Editing an antibody Fv against a tautomerase

The target is a tautomerase, with this sequence: MPYVKVEITRDGTTQAQKEALIQAITDALSDILGKDPEKTFVTIAEINLTDWGIGGQSIAARRTPS

The starting Fv, numbered sequentially along its heavy (H:) and light (L:) chains: VH: QVQLQQPGAELVMPGASVKLSCKASGYTFTNSTLHWVKQRPGEGLEWIGEIVVSYGVTNDNQKFKGKATLTVDKSSSTAYMQLSSLTSEDSAVYYCARLGFDEDTGGFLDYWGQGTSVTVSS VL: DIQMTQSPSSLSASLGGKVTITCKASQDIDKFLAWYQHKPGKGPRLLIHYASTLHPGIPSRFSGSGSGRDYSFSISNLEPVDIATYYCLQTYGDFTFGAGTKLELK

Every structure and outcome here is a model's prediction, not a laboratory measurement.

The first variant, H:Y55R/H:D104G, ranked higher than the starting design. In CDR-H2, H:Y55 had lain against the target's A20, Q23 and A24 and hydrogen bonded to D27 (target residues carry no prefix). Arginine kept those helix contacts, bonded to Q23 and formed a salt bridge with D27. In CDR-H3, glycine gave up the aspartate's salt bridge with R63 and made a backbone hydrogen bond to D11, perhaps helped by its flexibility. Both edits were carried forward.

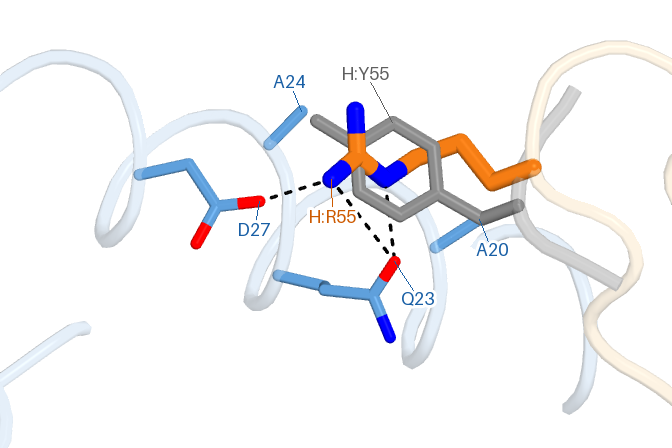
H:Y55R beside A20, Q23, A24 and D27, with the old side chain gray, the new one orange and target residues blue. Each close-up shows one of several predicted models, with close polar atoms joined by dashes; the description keeps to bonds found in a majority of the models.

H:R55K/H:G104D was predicted to be deleterious. The model could not place this variant reliably, so its contacts are unknown. Lysine keeps the positive charge but lacks the broad guanidinium group with which arginine could reach both Q23 and D27.

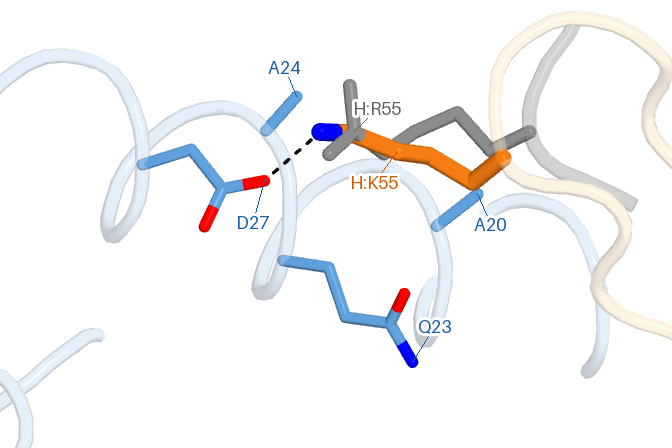
H:R55K with A20, Q23, A24 and D27.

H:R55K/H:G104M ranked far lower than the best design so far, again with an uncertain pose. It differed from the previous variant only at H:104, so alongside lysine, methionine apparently suited this loop less than aspartate did.

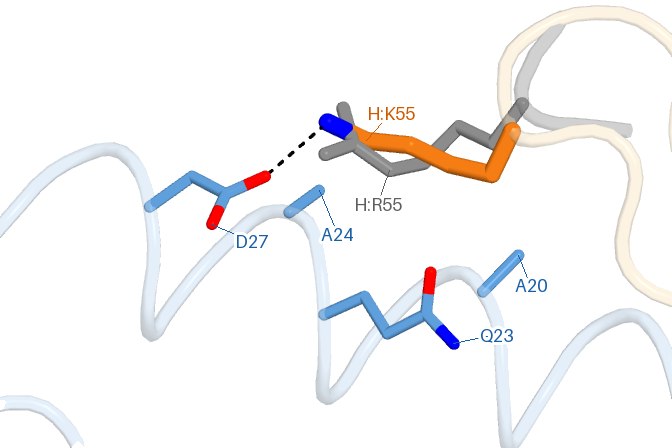
H:R55K near the helix residues A20, Q23, A24 and D27.

H:T33R/H:G106E/L:F32W/L:F95L was expected to be a much weaker binder. H:T33 in CDR-H1 had grazed Q17, and H:G106 had grazed D11 and G12. L:F32 in CDR-L1 had rested on R10, and L:F95 in CDR-L3 on T14. Three side chains grew, so crowding was plausible, but no dependable pose emerged to show it.

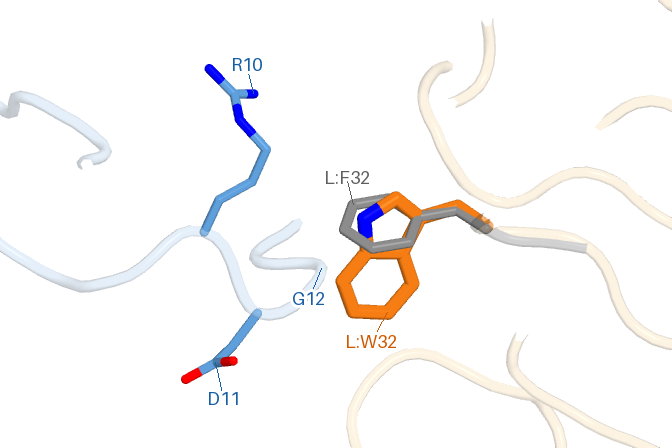
L:F32W laid onto the earlier design's pose, with R10, D11 and G12.

H:E50P/H:V57N/H:L99P/H:G104I scored far below the best design so far and could not be docked with confidence. In CDR-H2, H:E50 had hydrogen bonded to T14, which proline cannot do, and H:V57 had covered A16, E19 and A20, a largely nonpolar patch less suited to asparagine. Proline at H:99, formerly just within reach of T14 and Q17, and isoleucine at H:104 may also have constrained CDR-H3.

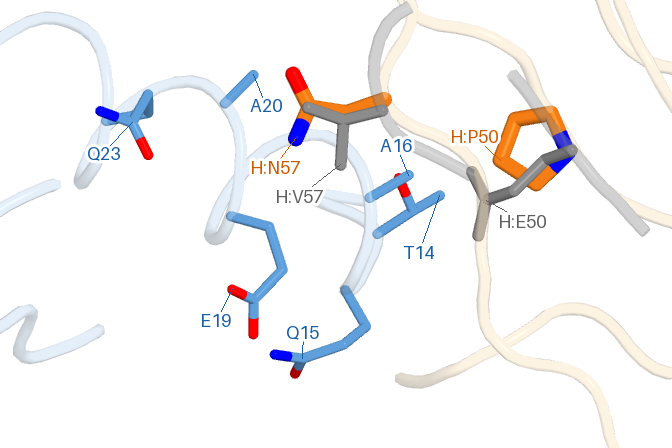
H:V57N and H:E50P with T14, Q15, A16, E19, A20 and Q23.

H:N59Y/H:E103N/H:G104R was predicted to bind more weakly. Tyrosine in CDR-H2 met Q15 and A16, as asparagine had. H:N103 kept a backbone bond to R63 but lost the glutamate's salt bridge, while H:R104 left D11 for R63. Although L:F32 gained contact with G12, replacing an acid and adding a base beside a target arginine was probably costly.

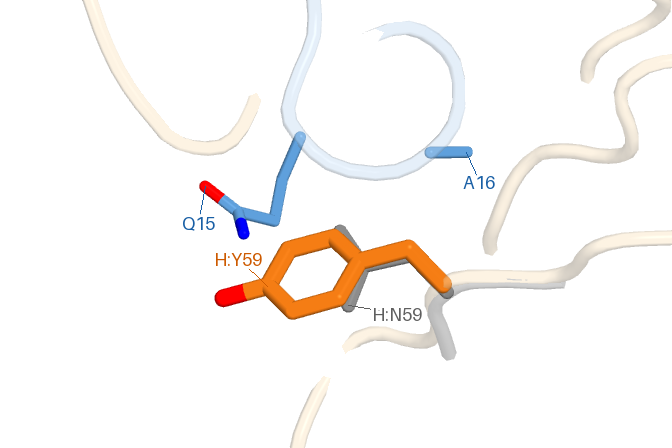
H:N59Y with Q15 and A16.

H:E50H/H:R55Q/H:V57Y ranked far lower, with no trustworthy pose. It replaced the glutamate bonded to T14, removed the charge facing D27 and put a large ring where valine had fitted against A16 and A20. Any of these could have unsettled CDR-H2.

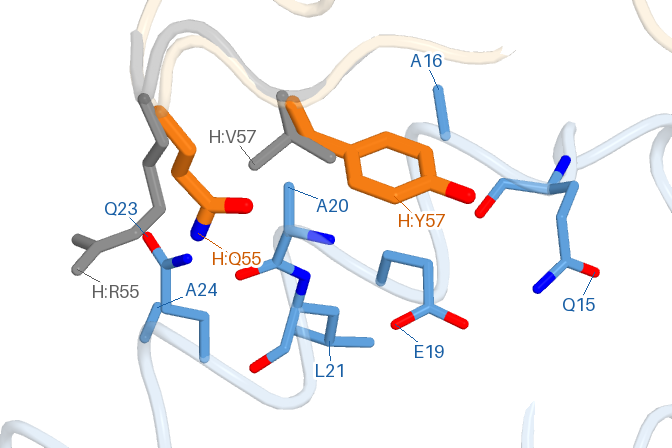
H:V57Y and H:R55Q laid onto the earlier design's pose, with A16, E19, A20, Q23 and A24.

H:E50D/H:G104H was predicted to be strongly deleterious, and its placement was also unresolved. Aspartate keeps the charge but is a carbon shorter, so it may not have reached T14. Histidine could equally have disturbed the backbone that glycine presented to D11.

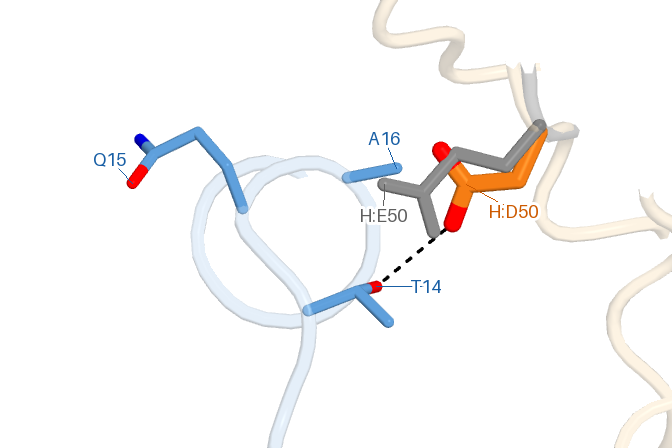
H:E50D with T14, Q15 and A16.

H:G107T/L:Y92D was predicted to be beneficial. In CDR-H3, glycine had only skimmed D11 and G12, whereas threonine settled against G12 and hydrogen bonded to its backbone. In CDR-L3, aspartate turned the tyrosine's simple contact with R10 into a salt bridge, and L:D30 also paired with that arginine. Both edits offered this exposed loop polar partners, and both were kept.

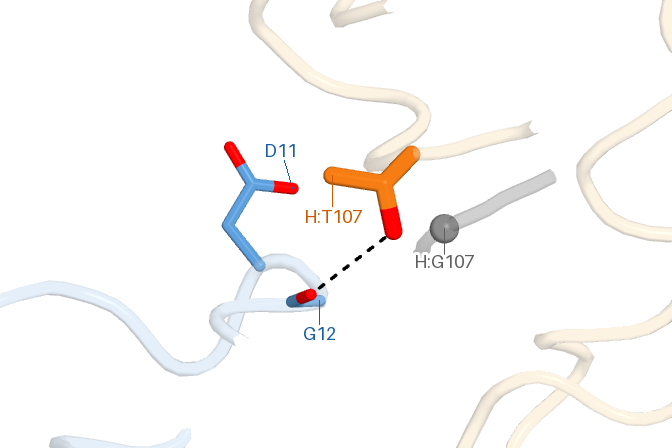
H:G107T with D11 and G12.

H:L109I/L:D30S/L:F32I scored above that design and replaced it. Serine in CDR-L1 stayed against R10 without the salt bridge, isoleucine covered R10, D11 and G12 as phenylalanine had, and H:109 remained away from the target. Elsewhere, H:T33 gained a hydrogen bond to Q17, H:T107 moved its bonding from G12 to the D11 backbone, and H:G104 let go of D11. The gain may have come from this resettling rather than from any edited side chain's own contacts.

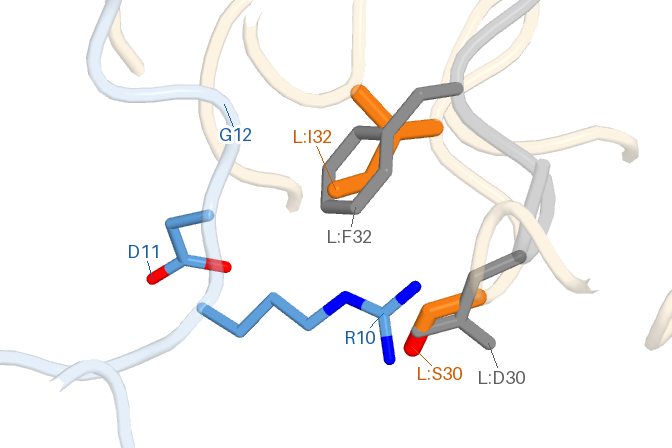
L:F32I and L:D30S with R10, D11 and G12.

H:R55Y/H:G56A was predicted to be neutral and was not kept. Tyrosine covered the same stretch of helix, offering a hydrogen bond to D27 in place of arginine's salt bridge and its bond to Q23. H:56 made no lasting contact as either residue. A positive charge at H:55 therefore seemed dispensable.

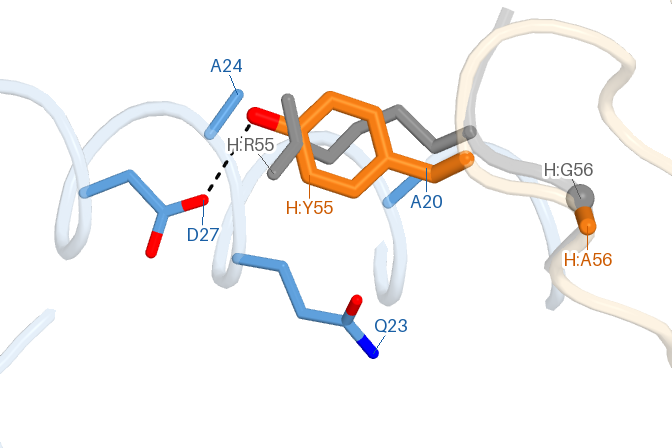
H:R55Y and H:G56A with A20, Q23, A24 and D27.

L:S30Y/L:D92S ranked about level, leaving the best design so far in place. Serine lost the salt bridge to R10, and the backbone bond from L:D28 to R10 went too. Tyrosine, however, touched N48 as well as R10, and H:T107 regained its bond to G12, so gains may have offset losses.

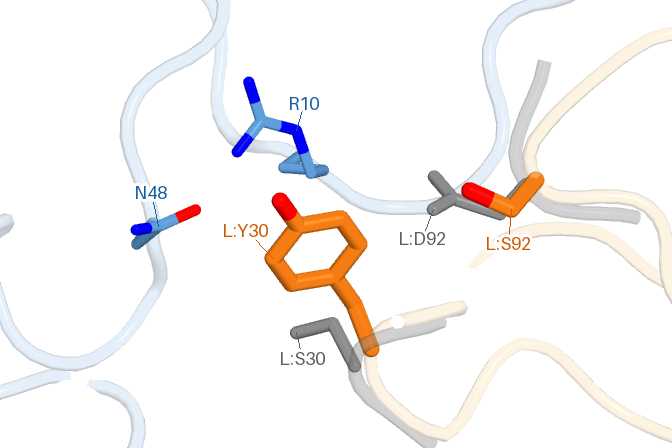
L:S30Y and L:D92S with R10 and N48.

H:T33A/H:V57G/L:S30V/L:Y50F was predicted to bind far more weakly. Alanine could not hydrogen bond to Q17, glycine left the valine's patch almost bare, and H:E50 lost a bond to the A16 backbone. L:V30 still met R10, and L:F50 in CDR-L2 still met L49 and R63, so the heavy-chain losses were the likelier cause.

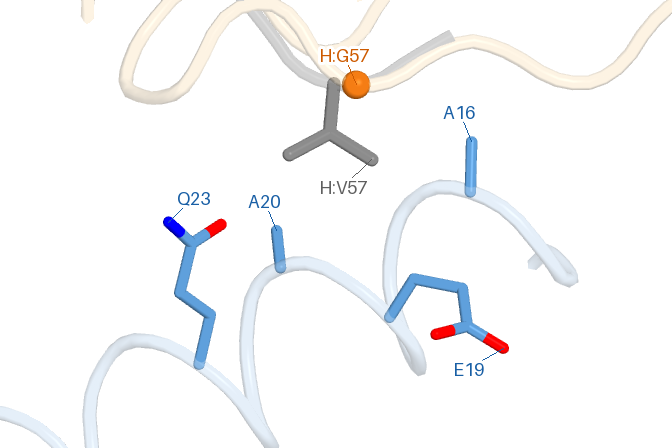
H:V57G with A16, E19, A20 and Q23.

H:T58V/H:G106D ranked lower. H:58 only brushed A16 before and after. Aspartate at H:106 pressed against D11, bringing like charges together, and H:E103 lost its backbone bond to R63. These changes probably outweighed the bond that H:T107 regained with G12.

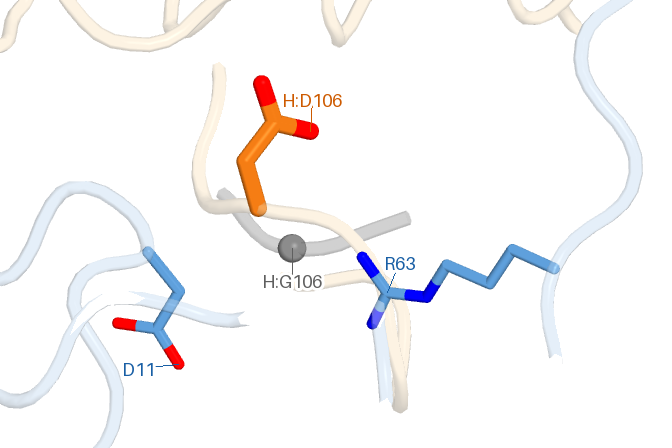
H:G106D with D11 and R63.

H:R55Y/L:S30V/L:T91L/L:F95P was expected to be a stronger binder, and all four edits were carried forward. Tyrosine again lay along the helix and bonded to D27, valine kept the contact with R10, and leucine, like threonine, scarcely reached G12. Proline gave up the phenylalanine's contact with T14. The contacts did not explain the gain, though a change in the shape of CDR-L3 may have contributed.

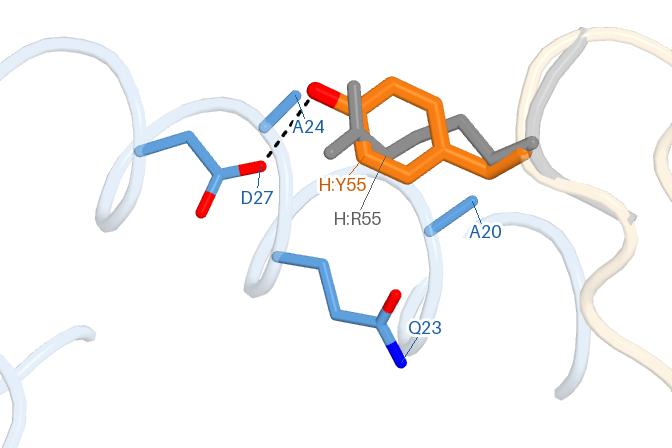
H:R55Y against A20, Q23, A24 and D27.

H:N59L/L:I32D scored far below the new best design. Leucine kept contact with Q15 but lost A16. Aspartate hydrogen bonded to the G12 backbone, yet gave up the isoleucine's cover over R10, D11 and G12 and brought a negative charge near D11. The new bond apparently could not make up for the lost packing.

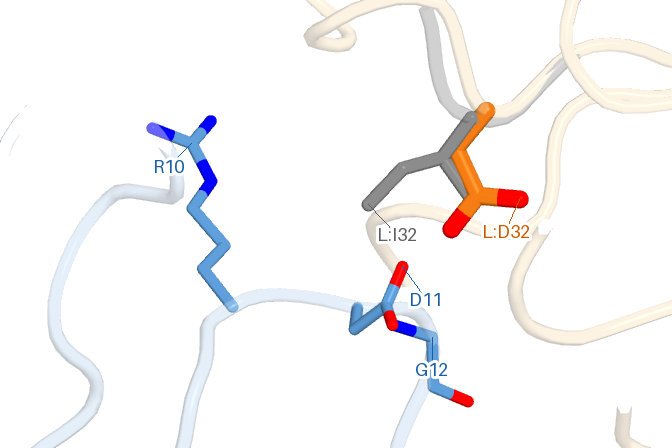
L:I32D with R10, D11 and G12.

L:V30W/L:D92T was predicted to be deleterious. Tryptophan reached R10 and N48, but threonine lost the salt bridge and L:D28 lost its backbone bond to R10. L:S30Y/L:D92S had absorbed the same losses, perhaps because it also gained a bond to G12, which this variant did not.

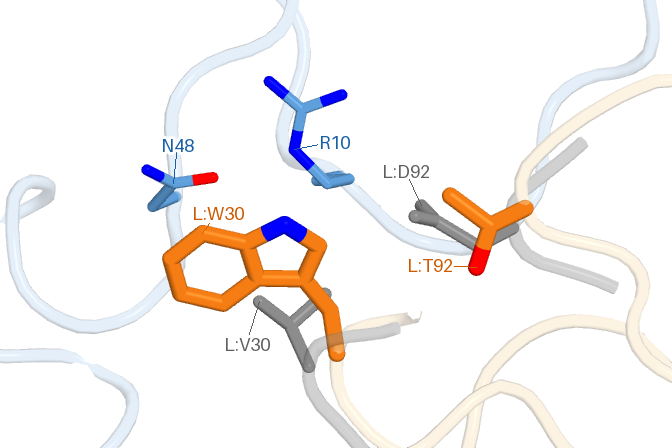
L:V30W and L:D92T with R10 and N48.

The best design overall came from H:R55Y/L:S30V/L:T91L/L:F95P and ranked far higher than the start, with a confidently predicted interface. Its net edits were H:D104G/H:G107T/H:L109I and L:D30V/L:F32I/L:T91L/L:Y92D/L:F95P.

Its sequence: VH: QVQLQQPGAELVMPGASVKLSCKASGYTFTNSTLHWVKQRPGEGLEWIGEIVVSYGVTNDNQKFKGKATLTVDKSSSTAYMQLSSLTSEDSAVYYCARLGFDEGTGTFIDYWGQGTSVTVSS VL: DIQMTQSPSSLSASLGGKVTITCKASQDIVKILAWYQHKPGKGPRLLIHYASTLHPGIPSRFSGSGSGRDYSFSISNLEPVDIATYYCLQLDGDPTFGAGTKLELK

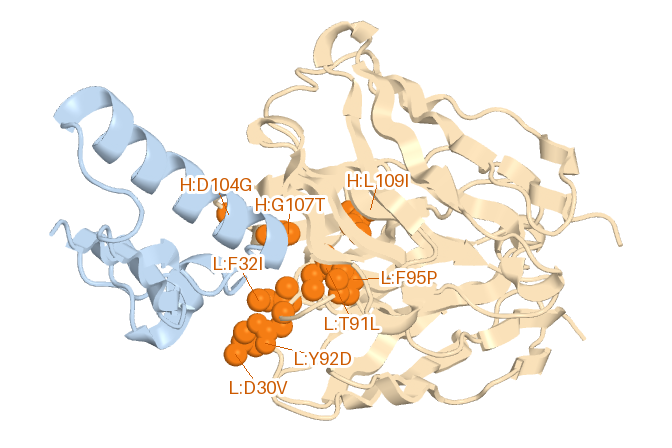
The whole final complex, with the target pale blue, the binder pale orange and side chains that differ from the start as orange spheres.

Because edits always came in groups, the preferences at single positions are inferences. Along the helix from Q15 to D27, the predictions favored compact nonpolar side chains at H:V52 and H:V57 over A16 and A20, with tyrosine or arginine at H:55 reaching D27. Around these, they favored polar residues: H:E50 for T14, H:T33 for Q17 and H:N59 beside Q15 and A16.

At the loop from R10 to G12, they favored an acid at L:92 to pair with R10, nonpolar cover at L:32 and threonine at H:107 to bond with the target backbone. L:30 was more permissive. Near R63, they favored H:E103 and a glycine at H:104, both bonding through their backbones, with L:Y50 against L49 and R63.

The changes to avoid, judging by the lower-ranked variants, were replacing H:E50 or H:V57, putting lysine at H:55 or a large side chain at H:104, and placing acids near D11 at H:106 or L:32.